This post follows one computational design campaign against a DUF6917 domain-containing protein from bacteria, using a minibinder of 86 residues. Here are the two chains it starts from.

Target, DUF6917 domain-containing protein: MVPTDPYVTGLLQENFFAQKSPVAGRLVVVLRGHLEGRELELIPQPSRAVTAGEVHELVAVDEPKAGPGRVVNRVAFLGFVEFLSGGVLVAGDEVRVGGRVVGRLAGYDLTHMPNHMNLVILTPGALSGEEMGLELGAAVGFAGSGEEREGTHG

Starting binder: MALDRNIEIEGSLRAFLNPDVEFSEETLERYISPLIRQVIREVAEKYGVEVEDDGSPDVVRLKGVPHDDAGSIVQELLRRSRALQQ

Folding the sequences together gives this model.
Amino acid sequence: MVPTDPYVTGLLQENFFAQKSPVAGRLVVVLRGHLEGRELELIPQPSRAVTAGEVHELVAVDEPKAGPGRVVNRVAFLGFVEFLSGGVLVAGDEVRVGGRVVGRLAGYDLTHMPNHMNLVILTPGALSGEEMGLELGAAVGFAGSGEEREGTHG
Amino acid sequence: MALDRNIEIEGSLRAFLNPDVEFSEETLERYISPLIRQVIREVAEKYGVEVEDDGSPDVVRLKGVPHDDAGSIVQELLRRSRALQQ
């Protein structure tokens, strides 16, 4: 019997999250502004659970290395999402706002916990929410990347 | 650098509605909107930020918001506004 999580022990090597339910929210605040040299440290875990009513910040980055355990410096502020349903967010999820794909979830920054976390989204150009024309009340969706298996590795 | 520390928060009265409650347009305009606007003013005063109200029935902006305060402001706006809608 495996005494601990098989992903931790190396007994399971494949993406345990091959398929996940979409997670939905709505944009309750649109932000503008950019910050360079932010030194935003993404936690090493690729997944986090959220529950309905949680409010978290969306941040856009354009550094291709962005991902769990990485540091990013060039950020644009998108807005705040309120989750309408509970579920699991996973790095690599496609992120949509108002039906438009804005990028893929790269990871999480917990600097502002317990108030909120930064949901870091890898985007083509790191535009702010105002620059992207995001609209208040827009649907925000986090959906798994289809047929690809995605792992959680610590 | 220091110029990028302050942001604008653009909020709508509809974003601050409790999603579990349906309101008629009359109730929203007559009773709920004034309560939410009062909460916005109180929170803005607490944080020392400027409220820009351009007469829009749906949109209010907070200006000069230090980014480090944005999360606290948003959470407080949501919590207090929705408590009034119970």
């Amino acid at each position: 019997m495996v005494p601990t999580d098989p992903y931790v022990t190396g007994l399971l090597q494949e993406n345990f999250f091959a398929q996940k339910s979409p997670v939905a929210g709505r944009l309750v605040v649109v932000l503008r502004g950019h910050l360079e040299g932010r030194e935003l440290e993404l936690i090493p875990q690729p997944s986090r659970a959220v529950t309905a009513g949680e409010v978290h910040e969306l941040v856009a980055v354009d550094e291709p290395k962005a991902g769990p355990g990485r540091v990013v410096n060039r950020v644009a502020f998108l807005g705040f999402v309120e989750f309408l349903s509970g579920g699991v967010l996973v790095a690599g999820d496609e992120v949509r706002v108002g039906g438009r794909v804005v990028g893929r979830l790269a990871g999480y920054d917990l600097t502002h916990m317990p108030n909120h976390m930064n949901l870091v989204i890898l985007t083509p150009g790191a535009l702010s929410g105002e620059e992207m024309g995001l609209e208040l009340g827009a649907a925000v969706g986090f959906a798994g990347s289809g047929e690809e298996r995605e792992g959680t590795h610590g | 650098m220091a110029l990028d520390r302050n942001i604008e928060i653009e909020g709508s009265l509809r974003a601050f509605l409790n999603p579990d409650v349906e309101f008629s347009e009359e109730t929203l305009e007559r009773y709920i909107s004034p309560l939410i606007r009062q909460v916005i003013r109180e929170v803005a005063e607490k944080y020392g930020v400027e409220v820009e109200d351009d007469g829009s029935p749906d949109v209010v902006r907070l200006k000069g918001v230090p980014h480090d305060d944005a999360g606290s402001i948003v959470q407080e706006l949501l919590r207090r506004s929705r408590a009034l809608q119970q």

The site centers on a target strand running from Arg26 to Arg32, with His34 and Leu35 just beyond it. Around it lie Val55, Phe77, Phe80 and Glu82 on other strands, Glu130 on a helix, and loop residues including His112, Asn115 and Leu136. It is a mixed surface: greasy patches with charges at their edges.

The binder meets it with three elements. Its first strand, around Glu8 to Ser12, lies along the target strand, and Glu10 pairs backbone to backbone with the target's Val30. The start of its first helix, at Ala15, sits near the target's Arg26 and Val28. Its third helix, from His67 to Arg82, covers Val55, Phe77 and Phe80.

Everything here, structures and verdicts alike, is computed from modelled interfaces; nothing is measured. Each design is compared with the running best, which at first is the starting binder.

The first design carries two mutations on the third helix, Q75N and A83R. The binder's Gln75 uses its side chain to hydrogen-bond to the backbone of the target's Val55 and Asn115, and it also rests against Val55. Ala83 has no steady contact. How do Q75N and A83R together alter the interaction between binder and target?

Prediction: the interaction is diminished, and the starting binder remains the running best. The model finds no reliable placement for either new side chain. Asn keeps Gln's amide on a shorter side chain, so it may not reach the same partners, but the pair can't be separated to test that.

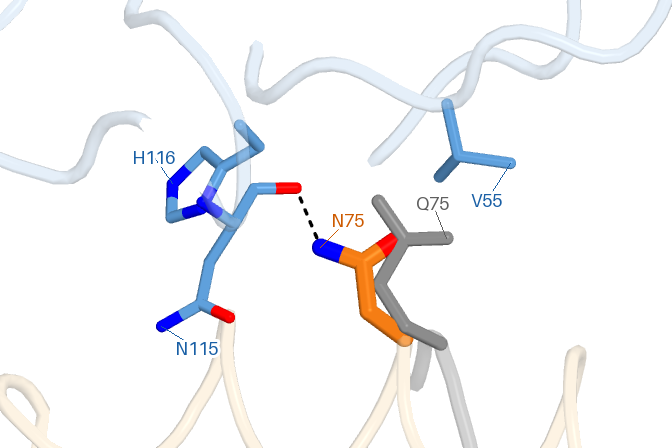
Close-up of Q75N, with the old side chain in gray, the new one in orange and the target's Val55, Asn115 and His116 in blue. Here and below, any dashes link polar atoms that lie close in one sampled model; some don't hold up in repeat predictions, and the text doesn't count them.

Next comes H67N, near the start of the third helix. The binder's His67 hydrogen-bonds to the target's Glu57 and lies against Phe77. How would binding to the target shift if the binder took on H67N?

Prediction: it would likely weaken, so the running best is unchanged. The new residue has no dependable modelled position. A plausible reason is that Asn is smaller and lacks the aromatic ring that His offers to Phe77.

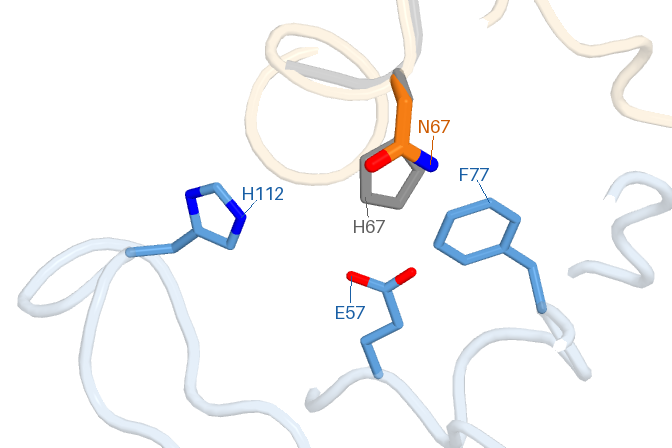
Close-up of H67N, laid onto the earlier design's pose, near the target's Glu57, Phe77 and His112.

The third design carries A15E, at the start of the first helix. The binder's Ala15 makes a hydrogen bond from its backbone to the target's Arg26, and its small side chain touches Val28. What is the binding consequence of A15E?

Prediction: improvement, and a large one. A15E is carried forward in the new running best. Glu15 forms a salt bridge with the target's Arg26 and lies against Leu136 and Gly137. Nearby, the binder's Ile7 trades Leu31 for Gly33, while Glu10 now sits close to the target's Glu130, a like charge. The likely gain is the acid placed beside a basic residue.

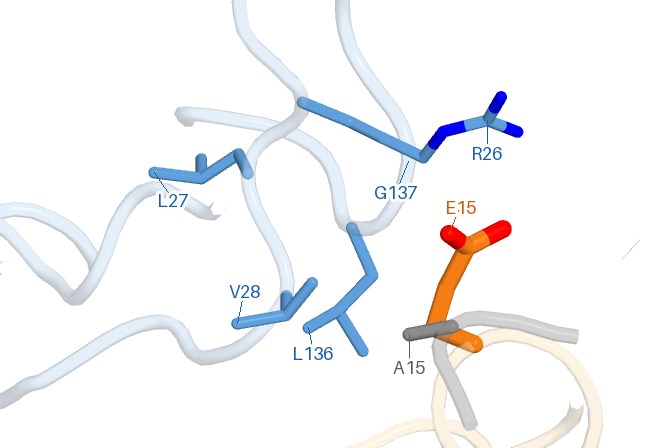
Close-up of A15E beside the target's Arg26, Leu27, Val28, Leu136 and Gly137.

I7F changes a loop residue just before the first strand. In the running best, the binder's Ile7 nestles against the target's Gly33 and Phe77. Weaker or stronger: the binder with I7F?

Prediction: weaker, by a wide margin, and the mutation is dropped. The model can't place Phe7 with confidence, so there are no new contacts to read. Phe is as greasy as Ile but bulkier, and the extra size may be what this spot can't absorb.

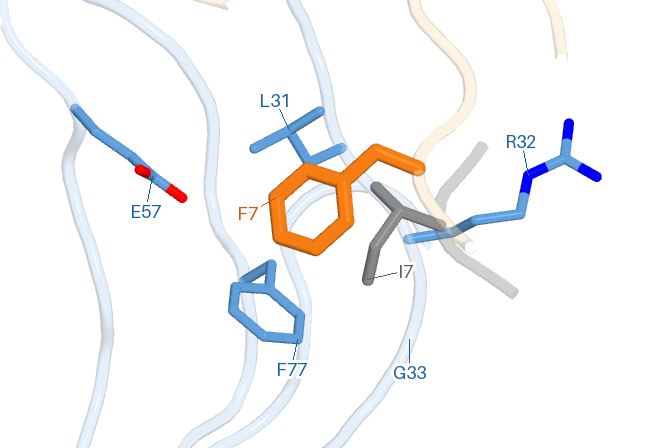
Close-up of I7F near the target's Leu31, Arg32, Gly33, Glu57 and Phe77.

E8G strips a side chain from the first strand. The binder's Glu8 pairs backbone to backbone with the target's Arg32 and lies along that residue's side chain, but it also sits near Glu130, which carries the same charge. How does E8G alter the interaction?

Prediction: it leaves the interaction about where it was, so the running best stays. Gly8 keeps the backbone pairing and loses the side-chain contact. The binder's Glu10 is also no longer flagged as close to Glu130. Perhaps a lost contact with Arg32 and a relieved clash of charges roughly cancel.

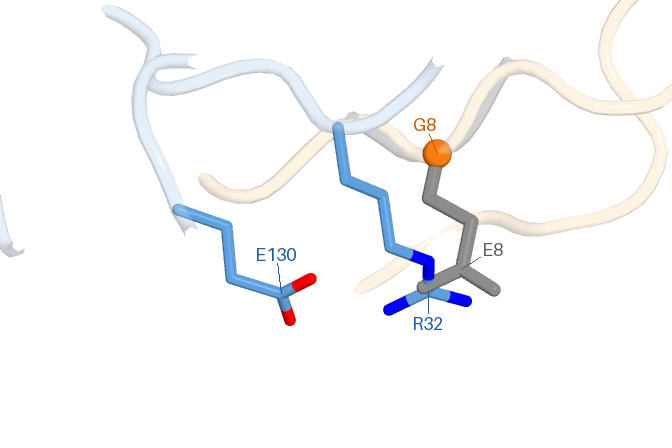
Close-up of E8G near the target's Arg32 and Glu130.

E8D tests the same position with a shorter acid. The starting point is again the binder's Glu8, paired with the target's Arg32, resting on it, and close to Glu130. How would binding shift if the binder took on E8D?

Prediction: it would probably weaken a great deal, and Glu8 is kept. No trustworthy pose emerges for Asp8. Asp keeps the negative charge near Glu130 on a shorter side chain that may contact Arg32 less well, though the model can't confirm this.

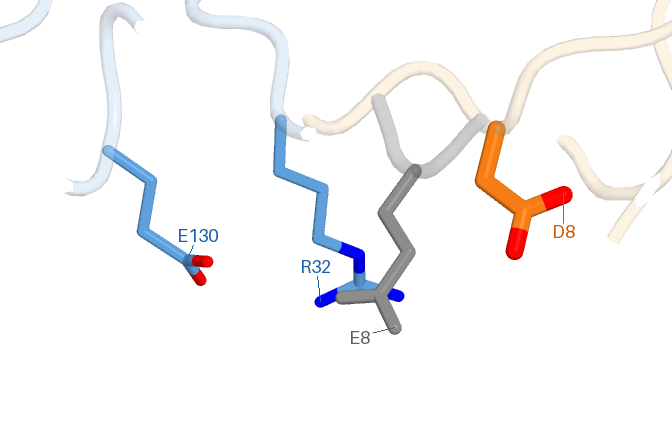
Close-up of E8D near the target's Arg32 and Glu130.

L78A moves to the third helix, where the binder's Leu78 fills space against the target's Val28 and Val55. What does L78A do to binding?

Prediction: decline, and a steep one. The running best keeps Leu78. Ala78 has no confidently modelled position. The simplest reading is lost greasy surface: Ala is too small to cover two valines as Leu does.

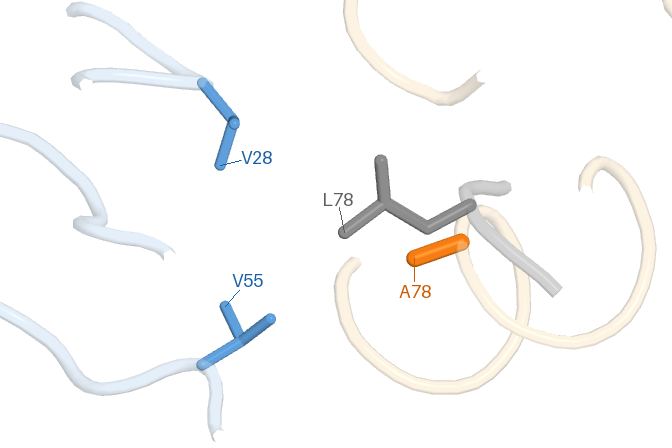
Close-up of L78A near the target's Val28 and Val55.

L78Q keeps much of the bulk at that position but makes it polar. The contacts at stake are the same, the binder's Leu78 against the target's Val28 and Val55. Weaker or stronger: the binder with L78Q?

Prediction: weaker, again by a large step, and the mutation is not kept. Gln78 also lacks a settled placement. An amide facing two valines gives up water without an obvious partner in return, which is a likely cost here.

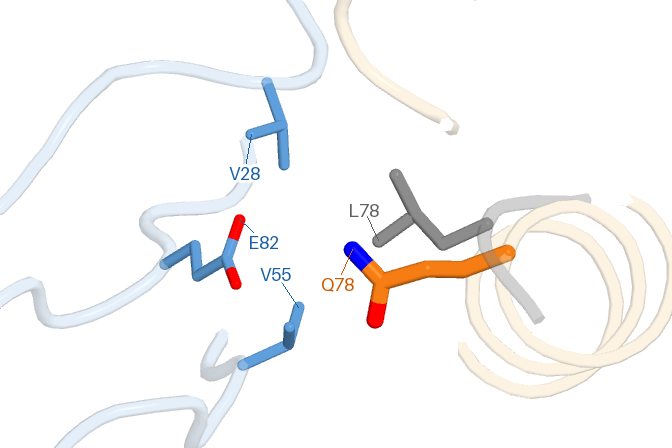
Close-up of L78Q near the target's Val28, Val55 and Glu82.

Q75R returns to the binder's Gln75, whose side chain hydrogen-bonds to the backbone of the target's Val55 and Asn115. This time the mutation comes alone. How does Q75R alter the interaction?

Prediction: the interaction is greatly diminished, and Gln75 stays. Arg75 still lies against Asn115, but both hydrogen bonds are gone. Losing them is the likeliest reason, since the longer, charged side chain gains no new partner.

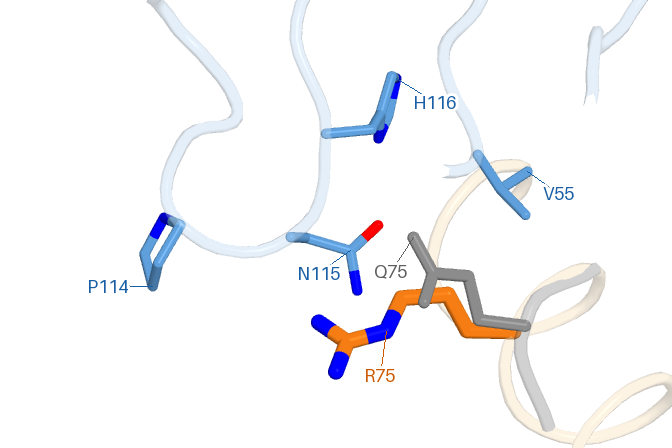
Close-up of Q75R near the target's Val55, Pro114, Asn115 and His116.

E15R reverses the charge at position 15. The binder's Glu15 holds a salt bridge with the target's Arg26 and rests on Leu136 and Gly137. How would binding shift if the binder took on E15R?

Prediction: it would likely weaken sharply, so Glu15 remains. Arg15 still covers Leu136 and Gly137, but the salt bridge is lost, and two basic residues now share the neighborhood. There are knock-on changes too: the binder's Glu8 loses its backbone pairing with Arg32, and its Arg5 reaches Leu35 but ends up close to Arg38, a like charge. Charge mismatch is the probable cause.

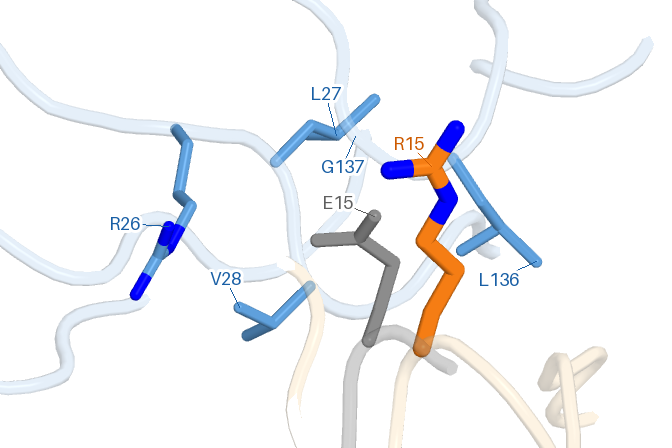
Close-up of E15R near the target's Arg26, Leu27, Val28, Leu136 and Gly137.

Two mutations arrive together in the next design, D4M and E8W. The binder's Asp4 makes only slight contact with the target's Leu35, while Glu8 pairs with Arg32, lies along it and sits near Glu130. What is the consequence of D4M with E8W?

Prediction: decline, and a large one; neither mutation is carried forward. Neither new residue gets a reliable pose. Trp is much bulkier than Glu and has no charge to offer Arg32, which may hurt, but D4M could contribute as well.

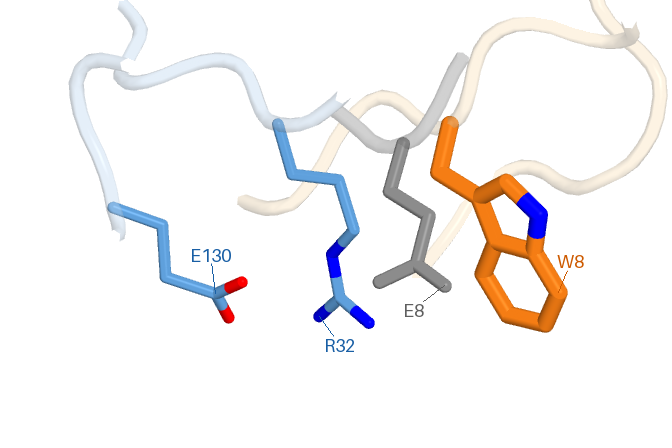
Close-up of E8W near the target's Arg32 and Glu130.

N6Q and Q75E form another pair. The binder's Asn6 brushes the target's Arg32 and His34, and Gln75 holds its hydrogen bonds to the backbone of Val55 and Asn115. Weaker or stronger: the binder with N6Q and Q75E?

Prediction: weaker, by a wide margin, and the running best is untouched. Gln6 finds no steady contact, and Glu75 keeps only a marginal touch on Asn115. The binder's Ile7 shifts from Gly33 to Leu31. The missing hydrogen bonds at position 75 are a reasonable suspect, but the two mutations were not tried apart.

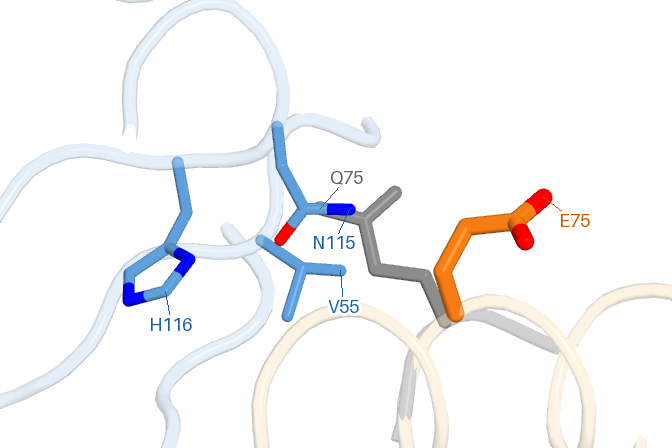
Close-up of Q75E near the target's Val55, Asn115 and His116.

N6R and F16W also come as a pair. The binder's Asn6 has its light contact with the target's Arg32 and His34, and Phe16, on the first helix, lightly touches Val28 and Val29. How do N6R and F16W together alter the interaction?

Prediction: the interaction is greatly diminished, and both residues revert. Neither replacement is placed with confidence. Arg6 would bring positive charge toward Arg32, and Trp16 is larger than Phe; either could matter, and nothing here tells them apart.

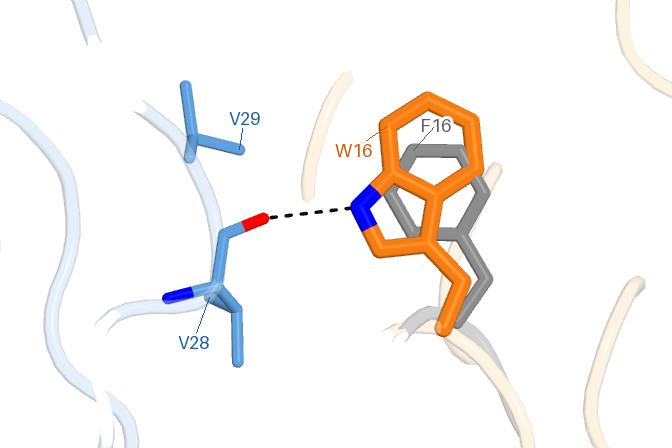
Close-up of F16W near the target's Val28 and Val29.

L78F tries a larger greasy residue where the binder's Leu78 covers the target's Val28 and Val55. How would binding shift if the binder took on L78F?

Prediction: it would probably weaken by a large amount, so Leu78 holds its place. Oddly, the modelled contacts look fuller. Phe78 touches Val28, Val55 and Glu82, the binder's Phe16 settles on Val29, and its Gly71 gains a backbone hydrogen bond to Asn115. The contacts don't explain this decline.

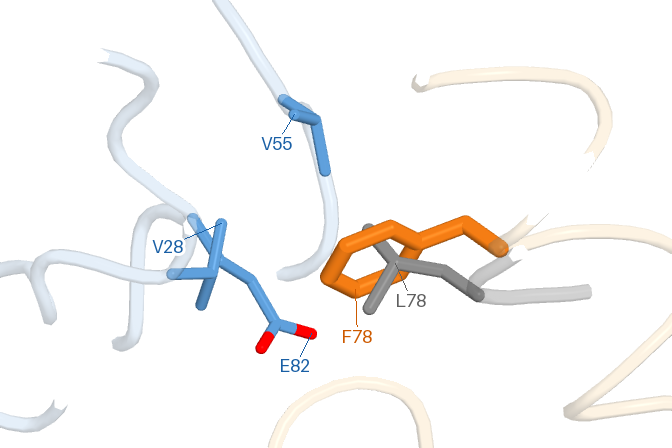
Close-up of L78F near the target's Val28, Val55 and Glu82.

E10K flips a charge in the middle of the first strand. The binder's Glu10 pairs backbone to backbone with the target's Val30 and rests on Val30 and Leu136, but it sits close to the like-charged Glu130. What is the consequence of E10K?

Prediction: improvement, a plain one. The new running best carries both A15E and E10K. Lys10 keeps the backbone pairing and the contacts with Val30 and Leu136. The binder's Arg61 now forms a salt bridge with Glu130, while Ile7 lets go of Gly33. Removing a negative charge from beside Glu130 probably helps.

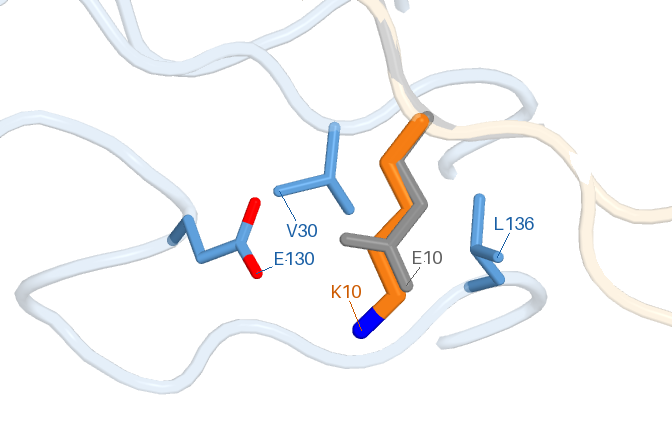
Close-up of E10K near the target's Val30, Glu130 and Leu136.

The next design pairs E15V with S72D. In the current running best, the binder's Glu15 rests on the target's Leu136 and Gly137, and its salt bridge with Arg26 no longer appears. Ser72, on the third helix, grazes Asn115. Weaker or stronger: the binder with E15V and S72D?

Prediction: stronger, by a plain step, and both mutations are carried forward. Val15 sits against Val28 and Leu136, and Asp72 hydrogen-bonds to Asn115. Elsewhere, the binder's Asp20 forms a salt bridge with Arg26 and Phe16 settles on Val29. Greasy contact at 15 and a polar partner at 72 both look favorable, but their shares can't be divided.

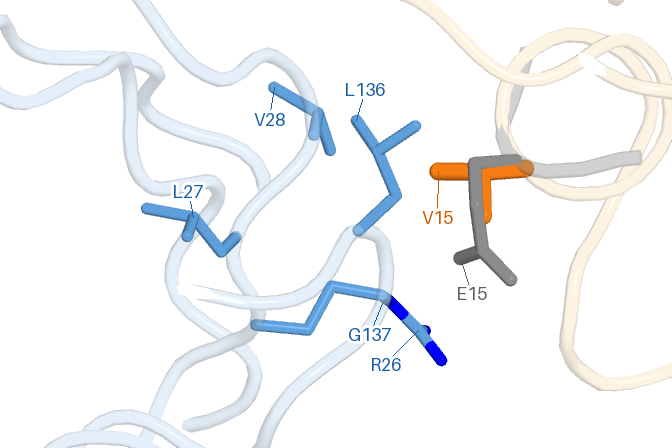
Close-up of E15V near the target's Arg26, Leu27, Val28, Leu136 and Gly137.

That design is the overall best. It differs from the starting binder by E10K, A15V and S72D, is predicted to be far better than it, and has a confidently modelled interface.

Best design: MALDRNIEIKGSLRVFLNPDVEFSEETLERYISPLIRQVIREVAEKYGVEVEDDGSPDVVRLKGVPHDDAGDIVQELLRRSRALQQ

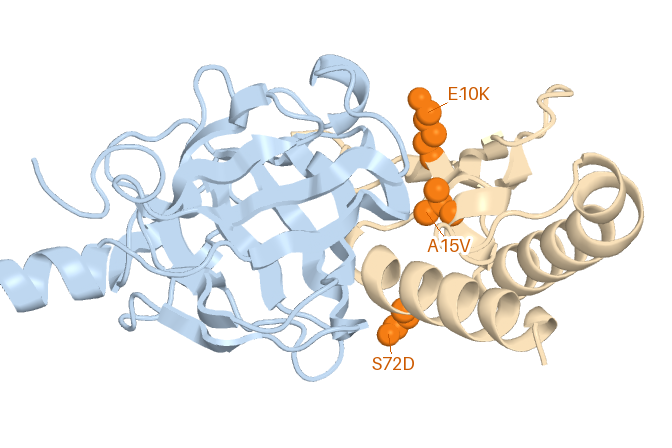
The whole complex, with the target in pale blue, the binder in pale orange, and the side chains changed from the start, at positions 10, 15 and 72, as orange spheres.

What does this target want from a binder? The predictions favor a greasy core with well-matched charges around it. Position 78 gives the clearest lesson: Leu against the target's Val28 and Val55, with Ala, Gln and Phe all far worse. Position 7 favors Ile over the bulkier Phe, and position 67 favors His over Asn.

Position 75 favors Gln, whose side chain reaches backbone on the target. Arg fails there on its own; Asn and Glu fail only in company, so the case against them is softer.

On the first strand, position 10 favors Lys over Glu, consistent with the target's Glu130 nearby. Position 8 tolerates Glu or Gly about equally but not Asp, which suggests the backbone pairing with Arg32 matters more than having just any acid there.

Near the target's Arg26, avoid adding positive charge. At position 15, Glu is predicted to beat Ala, and Arg is far worse. Val also does well there, but only alongside S72D, in a model where the binder's Asp20 takes up the salt bridge to Arg26. Asp at 72, facing Asn115, is promising with the same caveat.

Positions 4, 6 and 16 were changed only in losing pairs, so they offer no firm rule of their own.